# A nanobody against the ribosomal silencing factor RsfS

The surface that this nanobody covered on RsfS, the ribosomal silencing factor from Aquificota, ran across a set of strands, a helical stretch and the neighbouring loops. It displayed leucines and aromatic side chains alongside some acidic ones. All structures and binding outcomes described here came from computer prediction, and none was measured in the laboratory.

Target sequence: MATIEKLKTALQAASDKKAEEPVILDLRKLSALADFFLIISSSSDIHGRTIADEITKRLKEKGTIPLSVEGYDLGNWILIDYGDIIIHIFRPETRELYGLENLWIDAPRIEPVELLK

Starting nanobody: QWQLVESGGGLVQAGGSLRLSCTASGFLSDVVYVGWYRQTAGNEREWVALIYGPDITLYADSVKGRFTISRDNAKNTVYLQMNSLKPEDTAVYYCTAVPVGESGPSGEYWGQGTPVTVSS

Modelled complex:
């Protein structure tokens, strides 16, 4: 499955489950860890797990499973690793504390509305 | 500025084990991530194992199940336990850490590296 199609599928799943404040960082020129980060906020630990479940479900229906899912049980920071994309589902206070967007402030951003159409 | 010092590298036979250590001058409880990369001659540095935040661990597929990353915050040290070593694990291993809130996008610190050679 192409990287951009994984990203679109994940973003649509997150949006349908009311994920908040999506940010997409393009790391292709900055890091070997992944090509893209998808960073989203949840309103509760349960909401974060619901978003994670929908993302993994839709990608599995398209033949793609994650390499790992971390932090699912606590739910304040869920990390879903697909290799080429890494999805971070944060509670807002945890998102602000770790500041991945500030760490990668030089990364180009892809507007979510551009991917959803 | 943070300083990171790796130790524990060396020569080991295939199938053997090594434990790498990395001691930081800053507090490892205060990182966005900390962990290990490695580099073979003529290749780009590749990630091996990382701890994000308090205890989110990630492993490269090539080491999953054989390597274990851990952190001892009291000793300000991160460890890489490497079991079932293969000749393809031969590389220089680098410790890296990104402190919370201290730097912009270039706030990644690196150690000087510790060489690991796995003989067949």

Residues are numbered sequentially along each chain, without an antibody numbering scheme. Each round applied one or more swaps to the baseline, the best design up to that point.

Round 1. With G53Y in CDR2, the nanobody was predicted to bind less tightly than the starting design. The glycine had only grazed target W77 and Y98. The variant could not be placed reliably on the target, so the contacts offered no explanation, although a lack of room for the ring was one possibility. The swap was dropped.

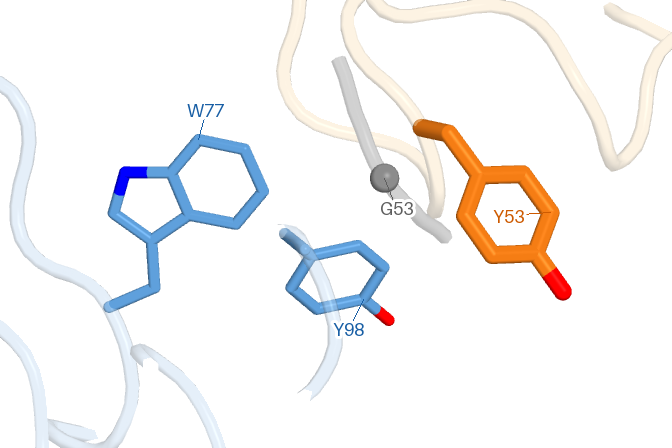
The G53Y swap near target W77 and Y98, with the old side chain in gray, the new one in orange and target residues in blue. These views use one predicted model apiece and draw its polar contacts as dashes; a bond that most other predictions lack is treated as absent in the text.

Round 2. For P105Y in CDR3, the computed verdict on binding was neutral. Proline had brushed target L103 and D106, whereas tyrosine rested against D106. The closer contact brought no evident benefit, and the baseline stood.

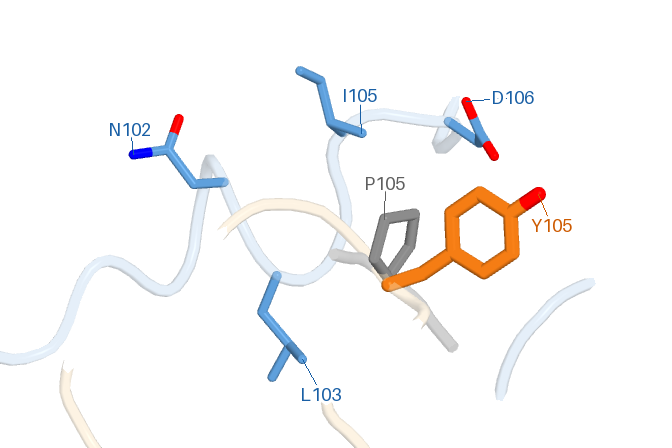
P105Y beside target N102, L103, I105 and D106.

Round 3. The Y52F variant, altered in CDR2, was predicted to be a far stronger binder than the baseline. Tyrosine had lain against target L33 and W77. Phenylalanine kept those partners and reached target L79, while binder V100 gained contact with target L97. The rings differ only by a hydroxyl, a group that is costly to bury without a hydrogen-bond partner, so this nonpolar patch probably favored its removal. Y52F entered the baseline.

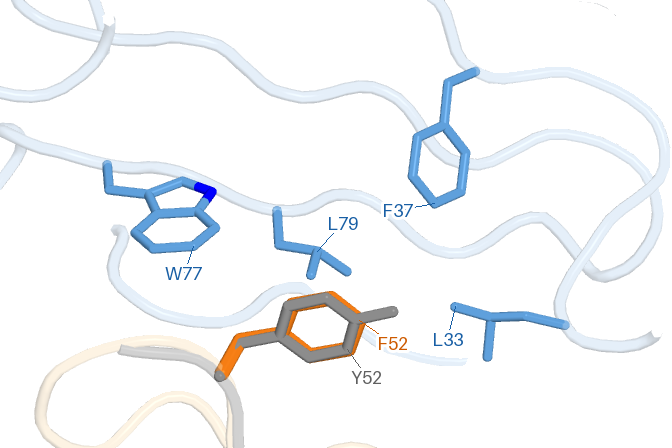
Y52F among target L33, F37, W77 and L79.

Round 4. The modelled consequence of V32P/V98T/G104D was weakened binding. In CDR1, valine had pressed against target L100, which proline only skimmed. In CDR3, threonine still met target L103, but aspartate lost the glycine's backbone hydrogen bonds to target N102 and L103. Binder V100 also left target L97 and Y98, and binder K64 lost its hydrogen bond to target L67. The damage could not be assigned to one swap, and none was kept.

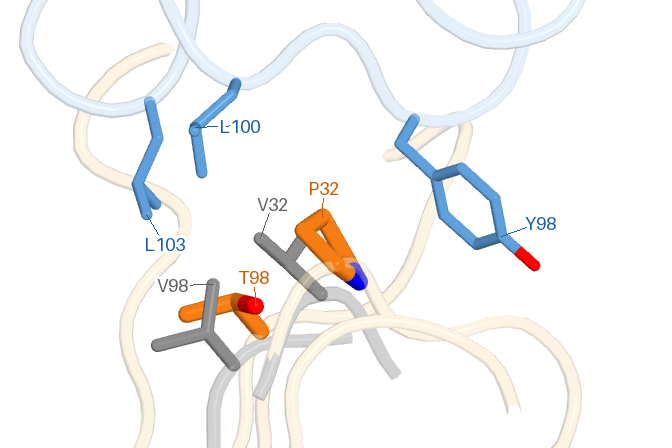
V32P and V98T with target Y98, L100 and L103.

Round 5. Predicted affinity following P105G was about unchanged. This CDR3 position traded a faint contact with target D106 for one with target L103. Binder W47, in the framework, gained packing and a hydrogen bond at target A32, while binder F52 lost target L79 and binder G104 lost its bond to target L103. These shifts may have balanced out, and the baseline kept its proline.

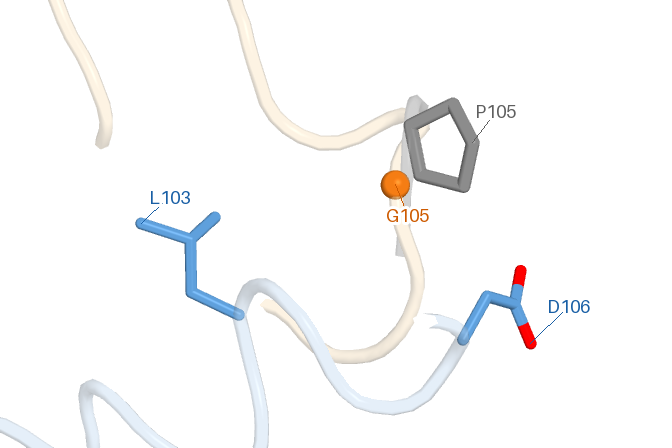
P105G near target L103 and D106.

Round 6. After S103Y/G104K/P105R in CDR3, the modelled interface was plausibly as stable as before. Tyrosine added target G99 to the serine's contact with target N102. Lysine gave up the glycine's backbone hydrogen bonds, and arginine, like proline before it, hardly reached the target. This stretch seemed to tolerate much larger side chains without profiting from them, and the baseline stayed.

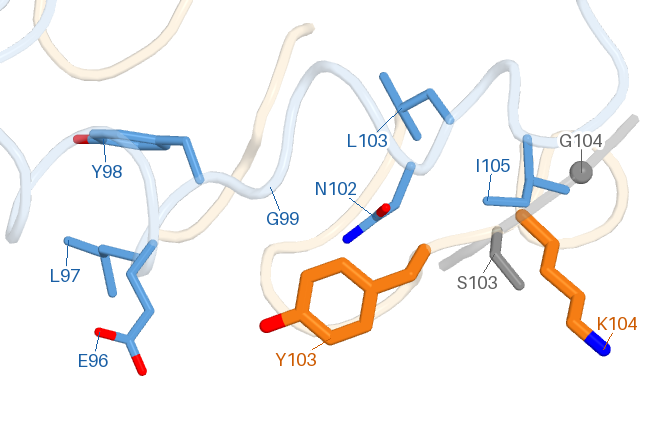
S103Y and G104K beside target residues including G99, N102 and L103.

Round 7. With F52L/G53V/G104I, the nanobody was predicted to bind far less tightly. In the baseline, binder F52 had sat against target L33, W77 and L79, with binder G53 next to it, while binder G104 had bonded to the target backbone. No dependable arrangement emerged for the variant, leaving its contacts unknown and the blame undivided. The swaps were discarded.

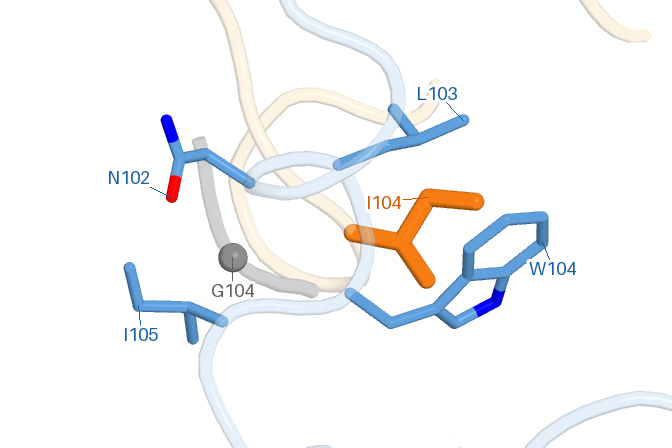
G104I with target N102, L103, W104 and I105.

Round 8. For I56L in CDR2, the computed verdict on binding was favorable. Leucine met target E70, W77 and L79, just as isoleucine had. Elsewhere, binder Y33 reached target L103 and binder W47 engaged target A32, while binder P54 left target Y98. Leucine is the same size as isoleucine but branches farther from the backbone, which may have fitted the strand surface better. I56L joined Y52F in the baseline.

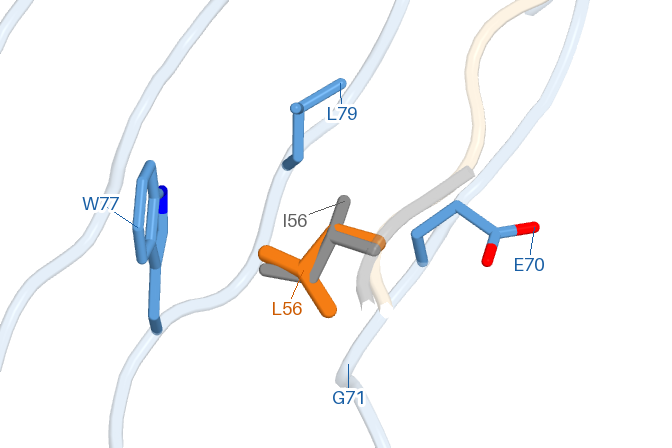
I56L against target E70, G71, W77 and L79.

Round 9. Built from that baseline, the F52V variant was by far the weaker binder in the prediction. The ring had reached target W77, L79 and L100, whereas valine held only W77 and L79. Binder Y33 also lost target L103. Valine is nonpolar but short, and probably left part of the patch unfilled. Phenylalanine stayed.

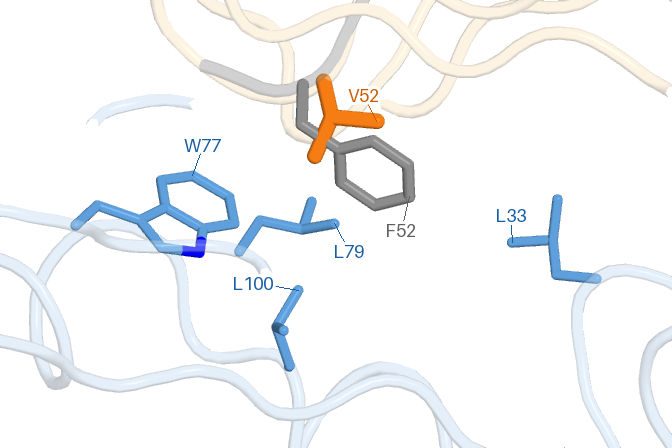
F52V among target L33, W77, L79 and L100.

Round 10. The predicted consequence of F52L alone was greatly weakened binding. Leucine kept target L79 but lost target W77 and L100, and binder G104 lost its backbone bond to target N102. Together with the valine result, this suggested that the site needed the size and flat shape of a ring as well as hydrophobicity. The baseline was retained.

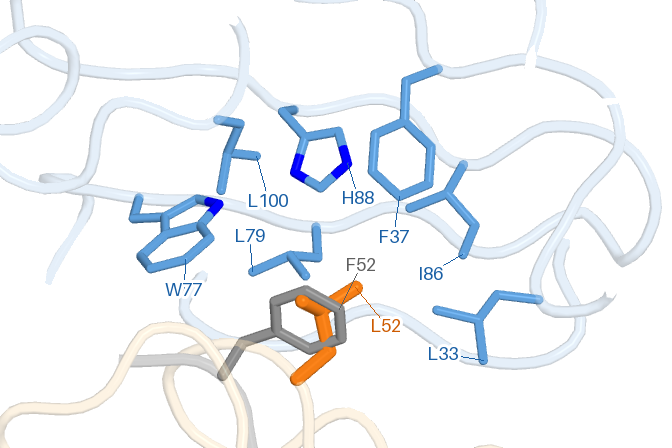
F52L with target residues including L33, W77, L79 and L100.

Round 11. Computed affinity following G104Y turned out much the same. Glycine had bonded to the backbone of target N102. Tyrosine lay against target L30, L103 and W104 and hydrogen-bonded to the backbone at L30 and L103. However, binder Y33 lost target L103 and binder W47 lost target A32, perhaps offsetting the local gain. The swap was not carried forward.

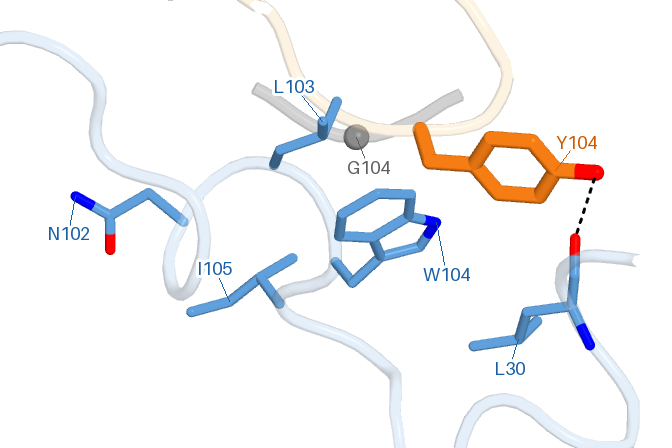
G104Y beside target L30, N102, L103 and W104.

Round 12. After D55Y/Y59D/V100L, the interface was expected to be about as stable as before. In CDR2, aspartate 55 had brushed target E70, and its replacement settled against target G71 and L74, while binder position 59 made no lasting contact in either form. In CDR3, leucine covered target L97 and Y98 as valine had. The added packing gave no net advantage, and the baseline held.

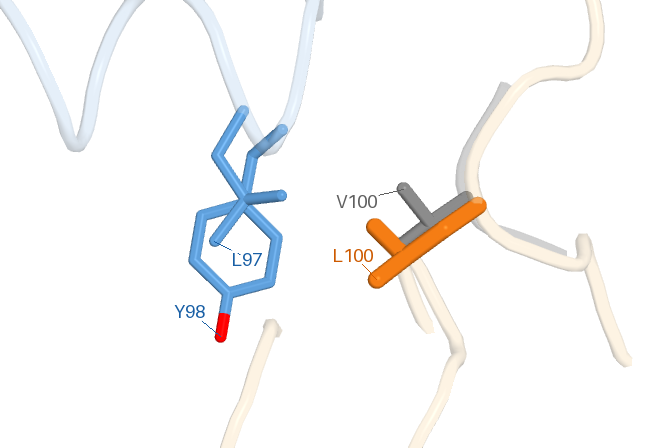
V100L against target L97 and Y98.

Round 13. With L56P, the nanobody was predicted to bind much less tightly. Proline still touched target W77 and L79 but lost the leucine's contact with target E70, and binder V100 slipped off target L97. Proline has a short reach, restricts the backbone and lacks an amide hydrogen, any of which could have disturbed CDR2. Leucine remained.

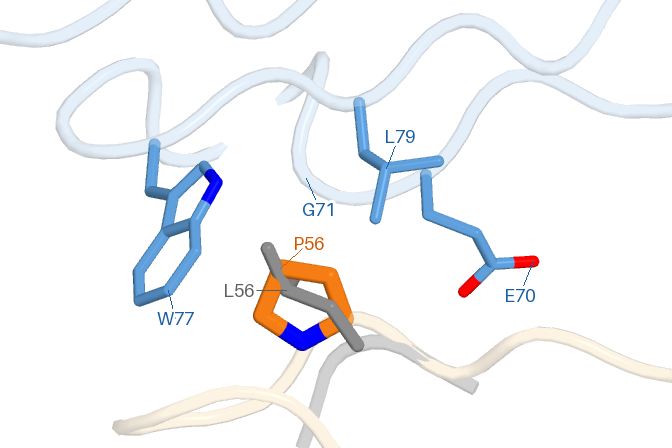
L56P near target E70, G71, W77 and L79.

Round 14. For V100I/E102V/G104S in CDR3, the computed verdict on binding was favorable. Isoleucine kept the old valine's contacts with target L97 and Y98, and binder position 102 still only skimmed target N102 and L103. The backbone hydrogen bond from binder position 104 moved from target N102 to L103, while binder S103 exchanged packing on target N102 for a bond to its backbone. Fuller packing, loss of a charge or the rearranged bonds could each have helped, but no variant separated them. All three swaps entered the baseline.

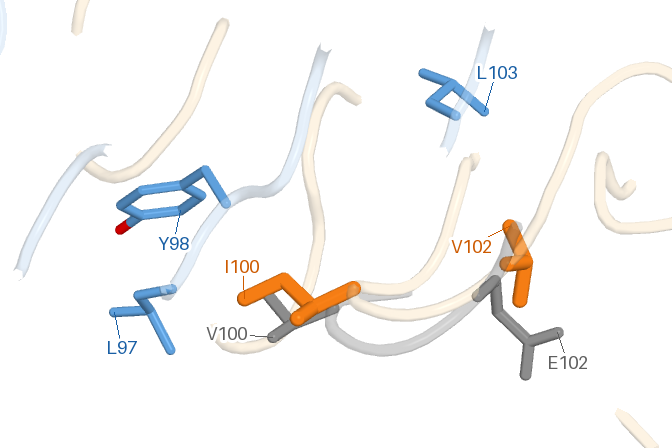
V100I and E102V with target L97, Y98 and L103.

Round 15. The F52V/G53P/D55E variant was predicted to be a much weaker binder than this baseline. Binder F52 had rested on target W77 and L79, while the other two CDR2 residues had made only glancing contacts. The variant's position on the target was too uncertain for new contacts to be read. F52V had been very harmful alone and might have sufficed here, though the others could have contributed. None was adopted.

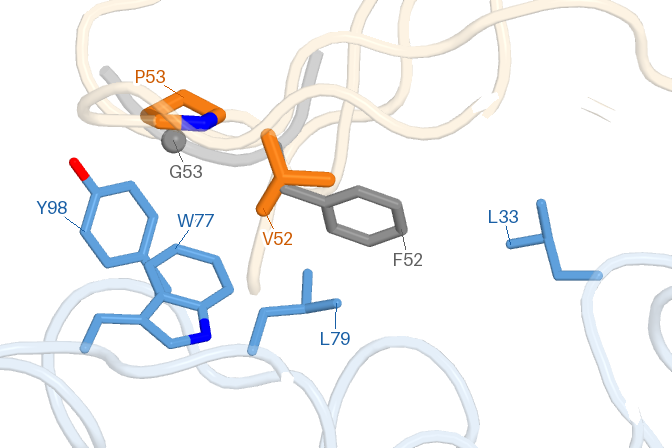
F52V and G53P, with the variant laid onto the earlier design's pose, near target L33, W77, L79 and Y98.

Round 16. The modelled consequence of Y33A in CDR1 was weakened binding. Tyrosine had leaned on target W104, in a loop, whereas alanine made no persistent contact. Binder V32 also lost target L103, and binder S103 lost its bond to target N102. The ring probably helped to seat this side of the interface, and it was kept.

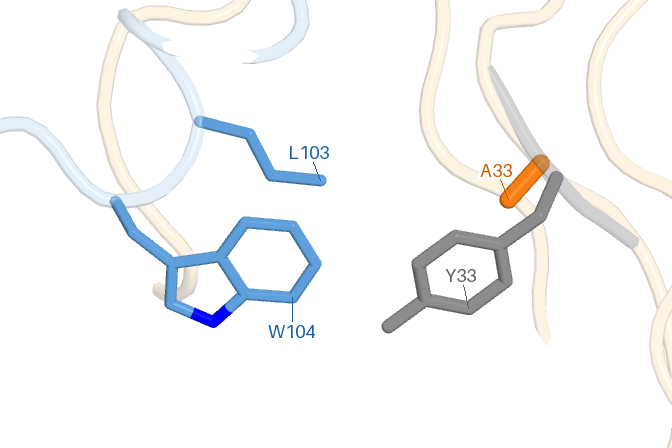
Y33A beside target L103 and W104.

Round 17. Predicted affinity following L58E in CDR2 turned out far lower. Leucine had lain against target L79 and D81. Glutamate kept L79 and hydrogen-bonded to target S68, but brought a negative charge close to target E70 and D81. Binder W47 also lost its hold on target A32. Repulsion probably outweighed the new bond, and the swap was rejected.

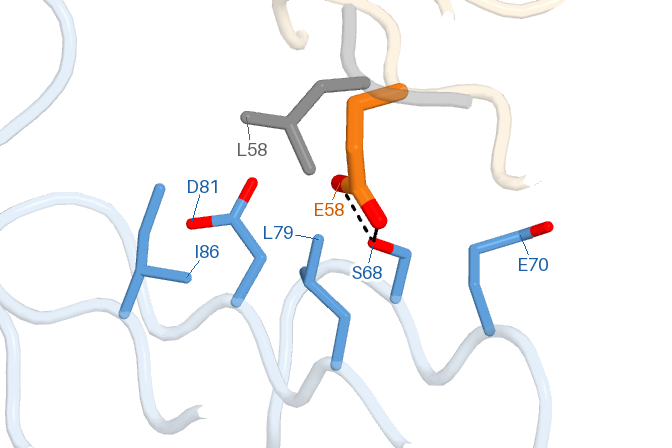
L58E among target S68, E70, L79, D81 and I86.

The best design overall was the baseline set in round 14. It carried Y52F/I56L/V100I/E102V/G104S, had a confidently modelled interface and was predicted to bind far better than the start.

Final nanobody: QWQLVESGGGLVQAGGSLRLSCTASGFLSDVVYVGWYRQTAGNEREWVALIFGPDLTLYADSVKGRFTISRDNAKNTVYLQMNSLKPEDTAVYYCTAVPIGVSSPSGEYWGQGTPVTVSS

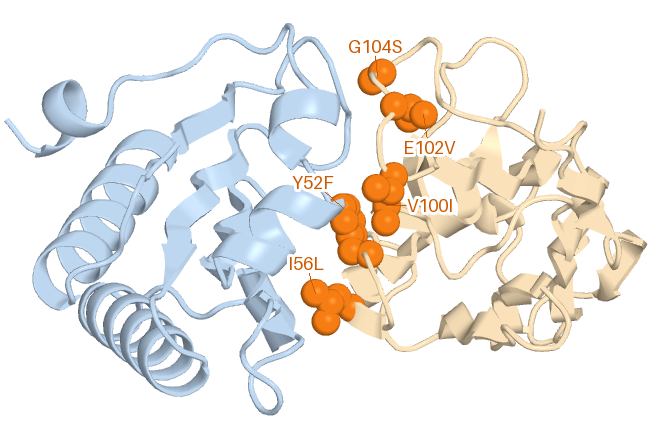
The whole final complex, with the target in pale blue, the binder in pale orange and the side chains that differ from the start as orange spheres.

The predictions favored, above all, a nanobody whose CDR2 covered target W77 and L79 with well-fitted nonpolar side chains. At binder position 52, that meant phenylalanine over tyrosine, leucine or valine, and at positions 56 and 58 it meant leucine. Around this core, binder W47 and L50 covered target L33, while binder T57 and K64 hydrogen-bonded to target E70 and L67, respectively.

Toward the target's helical stretch, the favored design placed binder Y33 on target W104, binder V32 and V98 on target L103, and binder I100 on target L97 and Y98. Serines at binder positions 103 and 104 bonded to the target backbone, whereas larger side chains at binder positions 103 to 105 brought no predicted gain. In the binder, the predictions argued against losing the ring at 33 or 52, putting bulky tyrosine at 53 or proline at 56, and placing a negative charge at 58 beside the target's acidic E70 and D81.